# Reading a minibinder interface on a Dictyobacter ester cyclase

The starting design is a 65-residue minibinder whose three helices sit against a helix and neighbouring loops of an ester cyclase from Dictyobacter.

Target: MSSEESKTLAQEYFERLINVHNVAVVDELFDSNIRFHDPAIPGGSISGLDAIKLFFNTFFAAFPDVQFTIEDLLAEDDKVSARFTWRGTHRSTILGIVATHKVVTVPGTNIFHMANNKIVEVRVCMDTLLFVKQLVELPQFG

Starting binder: MPLEELSAEQRRERLRAGVVAVYERGDTAALQEALDVMVVFAEQFGEEASEESVDVLREVFRLYD

Predicted starting complex, target first:
Amino acid sequence: MSSEESKTLAQEYFERLINVHNVAVVDELFDSNIRFHDPAIPGGSISGLDAIKLFFNTFFAAFPDVQFTIEDLLAEDDKVSARFTWRGTHRSTILGIVATHKVVTVPGTNIFHMANNKIVEVRVCMDTLLFVKQLVELPQFG
Amino acid sequence: MPLEELSAEQRRERLRAGVVAVYERGDTAALQEALDVMVVFAEQFGEEASEESVDVLREVFRLYD
């Protein structure tokens, strides 16, 4: 895939799936053997369309107001690097942590691999400790 | 030993150790393993288990604040 095609597909991931919370488009965007690596996934990774739909349903239930802001988007051939910050309010269980109602703001980067106009692999890099700390940390006074 | 067979004390210690490992050594794999324990514990024992895990996390975070 060209850099332009790969970048467009990565933009569709954020615009049609992630920022509108529409799990139905997973079948359109991902290869059936998709590999997805994310520190918010128990065990660190999953594969296949059904597993990804389950993860996204869990994620959107946990943060029903979640929005990703894309800060950098770079592509070379079939690979895309997307740097982002996401924000959401914790409303349902994720990583074994029941709703804390905390607002989290989490920077991260996705590396996408594309083939045949499908996403074949996603690797999320984010600070897992920062994420967990924001979920559970009590307010400080001052 | 399967994660489901750990005692509550063993689960709390694993969670504590995993978080400490990140702070002290940058050992993110240890954190991932600790979070896996937390997930299994919450799945088996529900909201009370989650609250215990949150208490452990808060205790460790305060040590490093």
């Amino acid at each position: 895939m060209s850099s332009e095609e790969s970048k467009t597909l990565a933009q569709e991931y954020f615009e049609r799936l992630i920022n509108v919370h529409n799990v139905a488009v997973v079948d359109e965007l991902f290869d059936s053997n998709i590999r997805f690596h994310d520190p918010a996934i128990p065990g660190g990774s999953i594969s296949g369309l059904d597993a990804i739909k389950l993860f996204f349903n869990t994620f959107f239930a946990a943060f029903p107001d979640v929005q990703f802001t894309i800060e950098d988007l770079l592509a070379e051939d079939d690979k895309v690097s997307a740097r982002f910050t996401w924000r959401g309010t914790h409303r349902s269980t994720i990583l074994g942590i029941v709703a804390t109602h905390k607002v989290v703001t989490v920077p991260g980067t996705n590396i996408f691999h594309m083939a045949n106009n499908k996403i074949v692999e996603v690797r999320v890099c984010m600070d897992t400790l920062l994420f967990v700390k924001q979920l559970v940390e009590l307010p400080q006074f001052g | 030993m399967p994660l489901e067979e750990l005692s509550a004390e063993q689960r709390r210690e694993r969670l504590r150790a995993g978080v400490v490992a990140v702070y002290e050594r940058g050992d993110t794999a240890a954190l991932q393993e600790a979070l896996d324990v937390m997930v299994v514990f919450a799945e088996q024992f529900g909201e009370e288990a989650s609250e215990e895990s949150v208490d452990v996390l808060r205790e460790v975070f305060r040590l490093y604040d």

Nothing here has been made or tested; structures and binding effects are all predictions.

Binder Val22, Tyr23, Leu31, Leu35, Val54, Leu57 and Phe61 cover the target helix's hydrophobic face at Leu129, Val132 and Val136. Binder Met38, Val39, Ala42, Glu47 and Ser50 meet the target's Leu95–Val98 loop. The binder's Gln32, Asp36, Ser50 and Arg58 hydrogen-bond to target backbone, and its Asp65 forms a salt bridge with target Lys133.

Each round changes the parent sequence, meaning the best binder so far.

## Round 1: p.Glu47Ile and p.Phe61Trp

Predicted engagement of the target wanes sharply with this pair. In the parent, Glu47 rests on target Val98 and Phe61 on target Leu129, Val132, Lys133 and Val136. The variant cannot be placed reliably. Tryptophan may be too bulky here, though either change could be responsible.

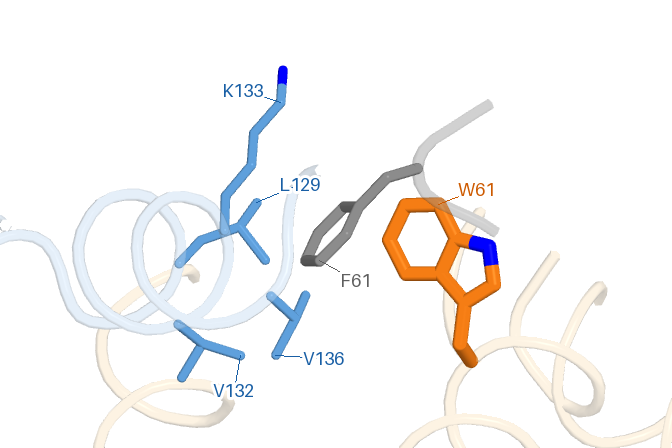
p.Phe61Trp overlaid on the parent's pose, with the old side chain gray, the new orange, and target Leu129, Val132, Lys133 and Val136 blue. Only one of the repeated predictions is pictured each time, with dashes for its possible hydrogen bonds; the text goes by what most predictions agree on, which may be fewer bonds.

## Round 2: p.Met38Trp and p.Val39Tyr

Here's my read on these changes: probably a large loss in predicted affinity. Trp38 touches target Gly96 instead of Leu95 and Ile97, while Tyr39 keeps valine's partners, target Pro42 and Leu95. Binder Ser50 loses its hydrogen bonds, and binder Ser53 bonds to target Gly96 instead. The bigger rings may shift the binder along the loop.

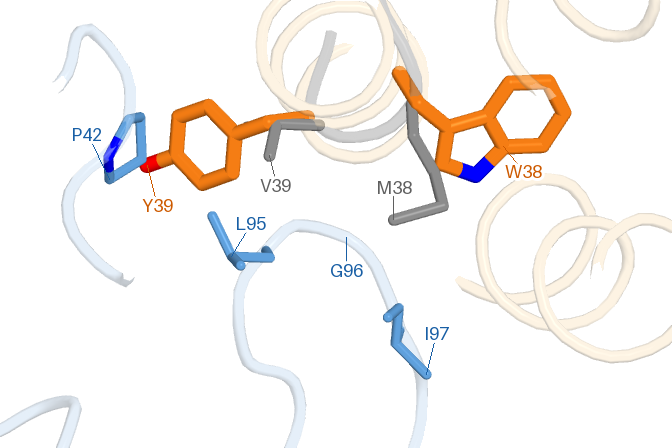
p.Met38Trp and p.Val39Tyr beside target Pro42, Leu95, Gly96 and Ile97.

## Round 3: p.Asp36Glu and p.Phe41Tyr

With these changes, the binder is predicted to outperform the parent sequence, and both carry forward. Asp36's hydrogen bond to the target's Gly43 backbone gives way to a glancing touch, while binder Gln32 gains packing against target Pro39. Neither ring at binder position 41 makes steady target contact. The contacts don't readily explain the gain.

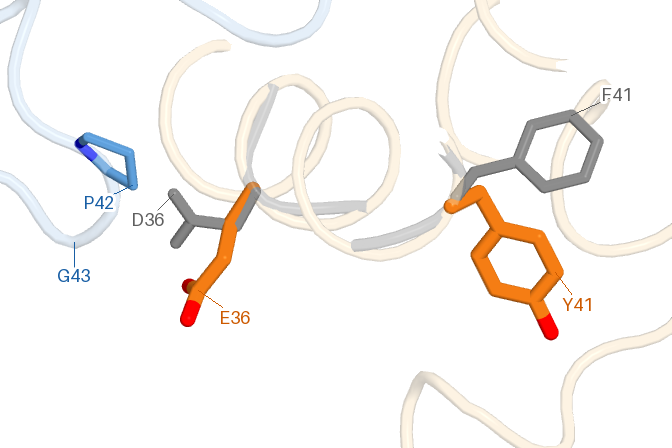
p.Asp36Glu and p.Phe41Tyr with target Pro42 and Gly43.

## Round 4: p.Val54Leu and p.Arg58His

Modelled binding worsens greatly. Leu54 keeps target Val136 and adds Ile97. His58 retains the backbone bond to target Val136 but loses Leu138, and binder Met38 slips off target Leu95. Those losses may outweigh leucine's extra reach.

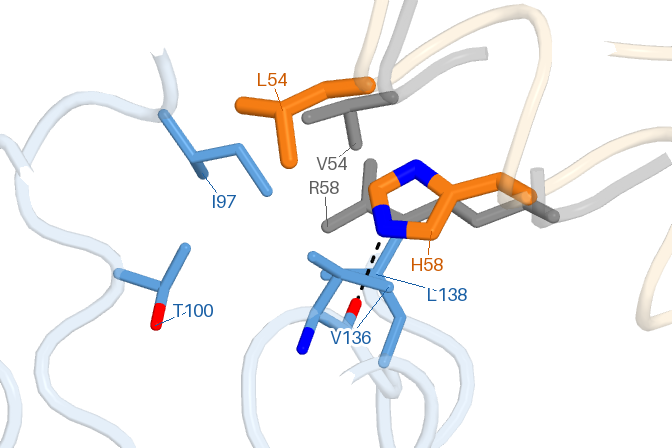
p.Val54Leu and p.Arg58His with target Ile97, Thr100, Val136 and Leu138.

## Round 5: p.Gly18Ala and p.Ala42Pro

Computed engagement by this variant falls steeply. In the parent, Gly18 has no steady target contact and Ala42 lies against target Gly96. No trustworthy complex emerges afterwards. Proline lacks a backbone amide hydrogen, so it plausibly disrupts the binder's second helix.

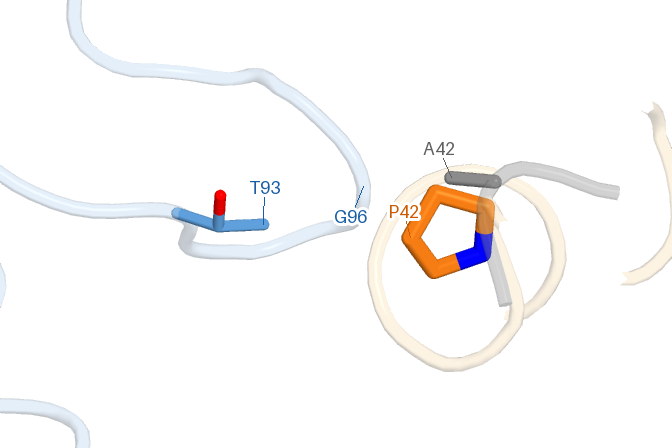
p.Ala42Pro overlaid on the parent's pose, near target Thr93 and Gly96.

## Round 6: p.Glu36Val and p.Ala42Pro

My read is a large drop in expected affinity. The parent's Glu36 only grazes target Gly43 and its Ala42 meets target Gly96; the variant's placement is uncertain. Proline is again a suspect, although valine is also a poorer helix former than glutamate.

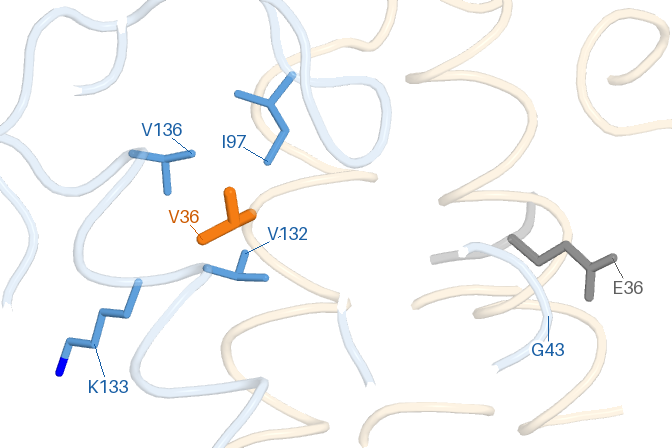
p.Glu36Val overlaid on the parent's pose, with target Gly43, Ile97 and Val132.

## Round 7: p.Glu36His and p.Arg58Met

This binder is predicted to underperform the parent sequence badly. It has no dependable pose, so the fate of Glu36's light touch on target Gly43 and Arg58's hold on target Val136 and Leu138 is unclear. Methionine's nonpolar side chain may suit the target backbone there poorly.

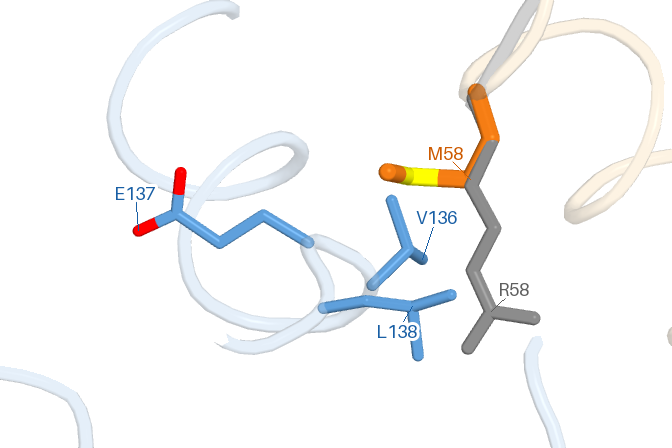
p.Arg58Met overlaid on the parent's pose, beside target Val136, Glu137 and Leu138.

## Round 8: p.Tyr23Asp and p.Ser50Ala

Predicted binding gets much worse. The parent's Tyr23 covers target Leu129, and its Ser50 bonds to the backbone of target Gly96 and Val98. The variant's contacts are unresolved, but putting charge beside leucine and deleting serine's hydroxyl could each hurt.

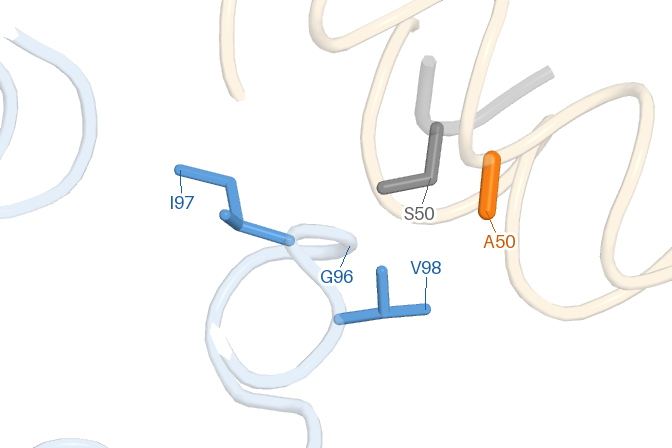
p.Ser50Ala overlaid on the parent's pose, beside target Gly96, Ile97 and Val98.

## Round 9: p.Leu31Pro and p.Leu57Glu

Engagement weakens drastically in the model. Parent Leu31 sits on target Thr128 and Leu129, and parent Leu57 on target Val132 and Val136. No convincing arrangement remains, likely because proline strains the helix or glutamate is costly to bury against valines.

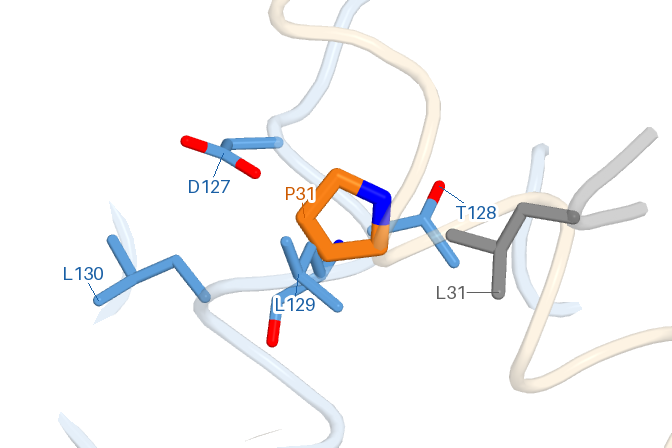
p.Leu31Pro overlaid on the parent's pose, near target Thr128 and Leu129.

## Round 10: p.Leu35Ile and p.Ser50Asn

I read this as a probable loss in computed affinity. Leu35 packs against target Val132, whereas Ile35 merely brushes target Pro39, Ala40, Leu95 and Thr128. Asn50 keeps the backbone bond to target Val98 but drops the one to Gly96. Isoleucine branches closer to the backbone and may fit less snugly, though its effect isn't isolated.

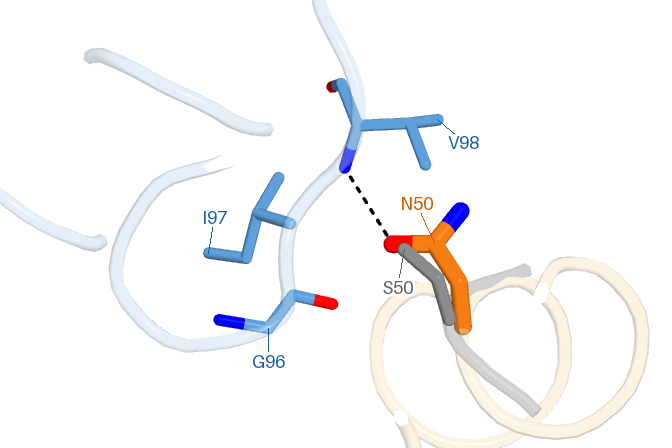
p.Ser50Asn beside target Gly96, Ile97 and Val98.

## Round 11: p.Leu57Lys and p.Arg62Tyr

The variant is predicted to fall far short of the parent sequence. Leu57 covers target Val132 and Val136, while Arg62 has no steady target partner; their replacements cannot be located confidently. Together with round 9, this suggests binder position 57 dislikes either charge.

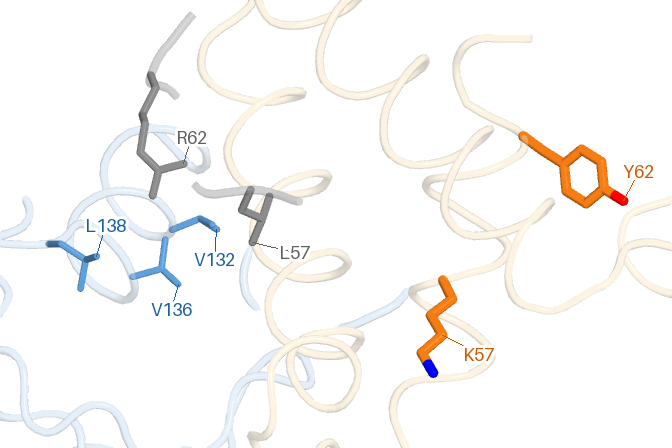
p.Leu57Lys and p.Arg62Tyr overlaid on the parent's pose, with target Val132, Val136 and Leu138.

## Round 12: p.Leu31Ile and p.Glu36Leu

Binding with this pair is expected to worsen severely. No clear pose shows what replaces Leu31's packing on target Thr128 and Leu129 or Glu36's brush with target Gly43. Leucine's exact shape may matter at binder position 31, or an acid at 36.

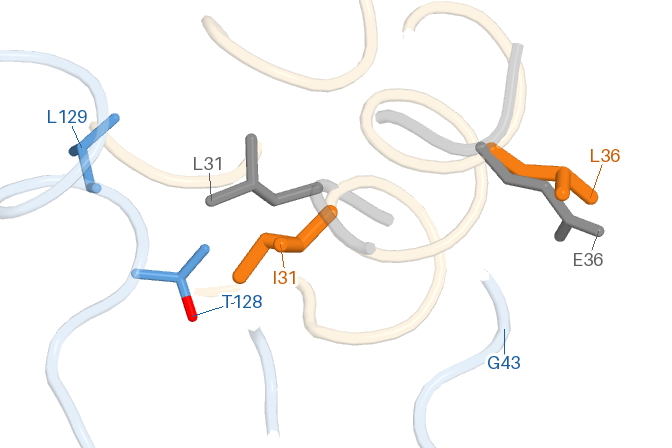
p.Leu31Ile and p.Glu36Leu overlaid on the parent's pose, with target Gly43, Thr128 and Leu129.

## Round 13: p.Glu47Gln and p.Phe61Val

Modelled engagement fades dramatically. The parent's Glu47 leans on target Val98 and its Phe61 spans the target helix from Leu129 to Val136, but the variant finds no reliable seat. Valine is probably too short to replace that ring.

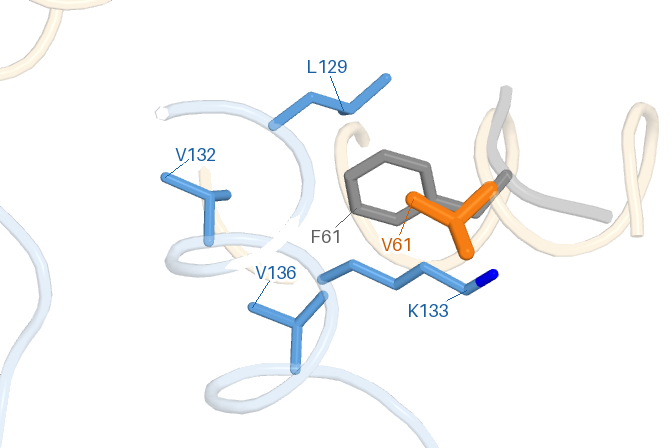
p.Phe61Val with target Leu129, Val132, Lys133 and Val136.

## Round 14: p.Glu36Ser and p.Phe61Gln

Here I expect a large loss in affinity. The acid near target Gly43 and the ring on the target helix both go, leaving the pose uncertain. Larger, smaller and polar replacements all point to a preference for binder Phe61, although each comes with another change.

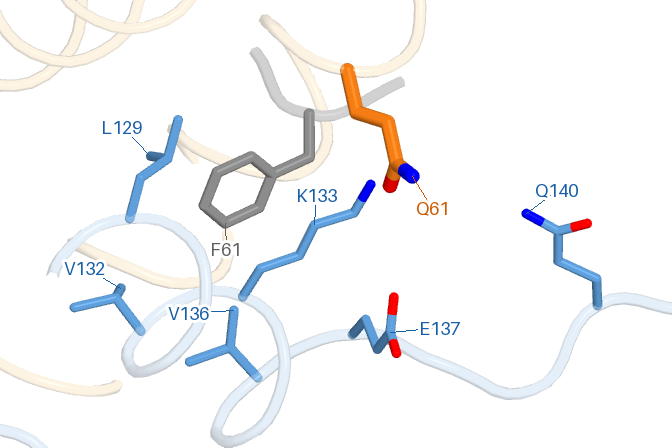
p.Phe61Gln overlaid on the parent's pose, with target Leu129, Val132, Lys133 and Val136.

## Round 15: p.Glu13Ala and p.Arg58Asn

This binder outperforms the parent sequence in the prediction, and both changes carry forward. Asn58 keeps arginine's backbone bond to target Val136, adds one to Leu138, and packs against Glu137 and Leu138. Binder Val54 gains target Ile97, binder Phe61 trades target Leu129 for Glu137, and binder Ser50 loses its bond to target Gly96.

A short amide that both donates and accepts hydrogen bonds may suit the backbone where the target helix ends. Binder position 13 makes no steady target contact either way, but alanine could help by stabilizing its helix.

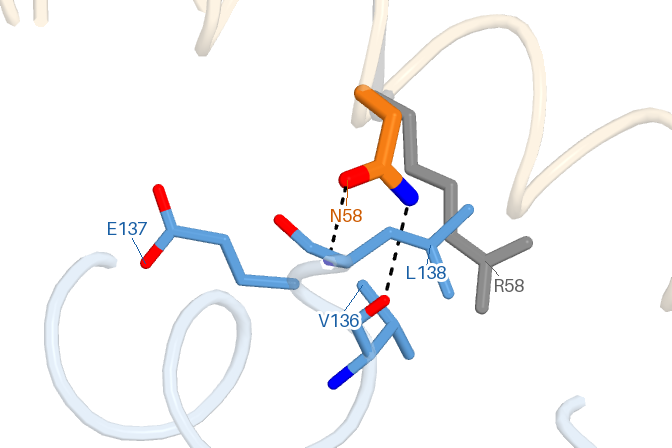
p.Arg58Asn beside target Val136, Glu137 and Leu138.

## Round 16: p.Gln32His and p.Asp65Pro

Computed binding deteriorates sharply. Gln32 skims the target's Asp38–Gly44 stretch, whereas His32 settles on target Thr128. Pro65 gives up the salt bridge to target Lys133, and binder Met38 loses target Leu95. That bridge may be worth keeping despite the like charge of nearby target Glu137.

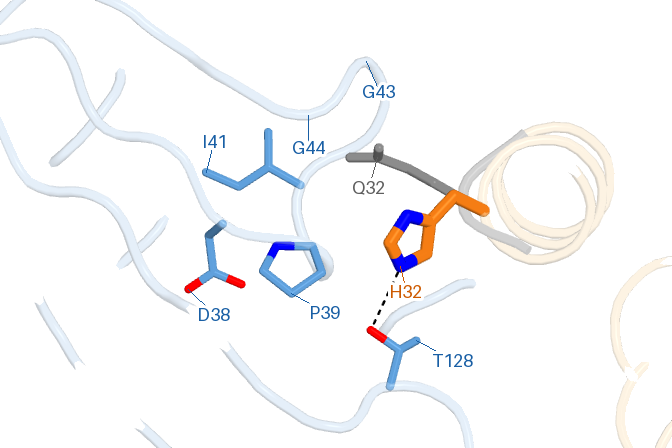
p.Gln32His with target Asp38, Pro39, Ile41, Gly43, Gly44 and Thr128.

## Round 17: p.Arg11Leu and p.Ala42Tyr

Predicted engagement intensifies, and both changes are kept. Where Ala42 meets only target Gly96, Tyr42 also reaches Thr93 and Val98. Binder Leu35 gains target Ala40 and Leu95, and binder Ser50 gains target Ile97, while binder Val22 and Val39 release target Leu129 and Pro42, respectively.

Glycine's lack of a side chain plausibly leaves room for a ring across this loop. Binder position 11 has no steady target contact before or after, though it could contribute indirectly.

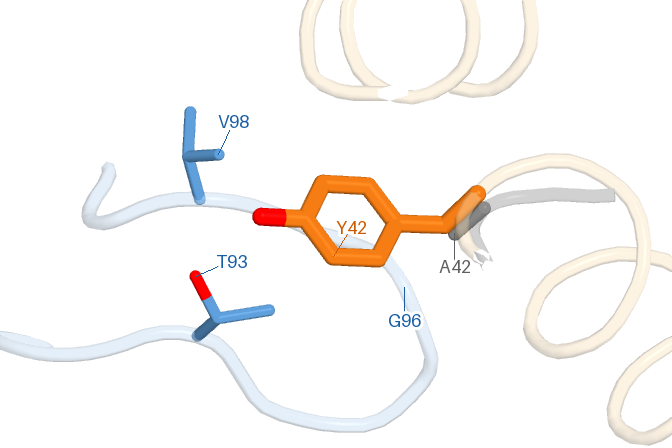
p.Ala42Tyr beside target Thr93, Gly96 and Val98.

## What this target wants

The best design carries p.Arg11Leu, p.Glu13Ala, p.Asp36Glu, p.Phe41Tyr, p.Ala42Tyr and p.Arg58Asn. Its interface is confidently modelled, and it is predicted to bind far better than the start.

Final binder: MPLEELSAEQLRARLRAGVVAVYERGDTAALQEALEVMVVYYEQFGEEASEESVDVLNEVFRLYD

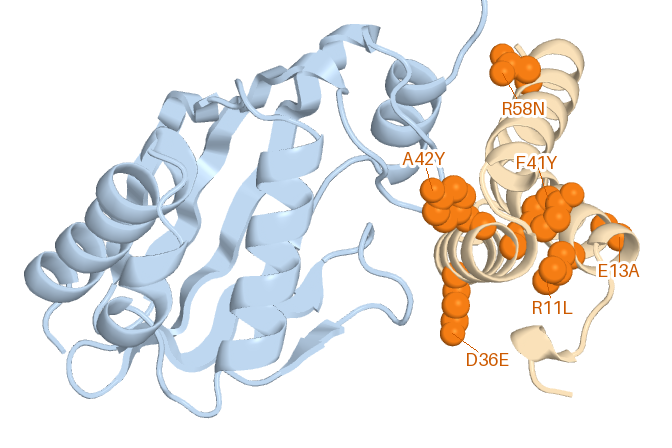
The final complex, with the target pale blue, the binder pale orange and side chains that differ from the start as orange spheres.

The predictions favor hydrophobic cover for the target helix, supplied by binder Tyr23, Leu31, Val54, Leu57 and Phe61. Along the target's Thr93–Val98 loop, they favor nonaromatic packing from binder Leu35, Met38 and Val39, a broad ring at 42 and a small hydrogen-bonding serine at 50. At the binder's edges, they favor glutamate at 36, asparagine at 58 and aspartate at 65, opposite target Lys133.

They argue against proline in the binder's second helix, charge at 23 or 57, bulky aromatics at 38 and 39 together, and replacing Leu31 or Phe61. Because every change comes paired with another, each single-position preference remains an inference.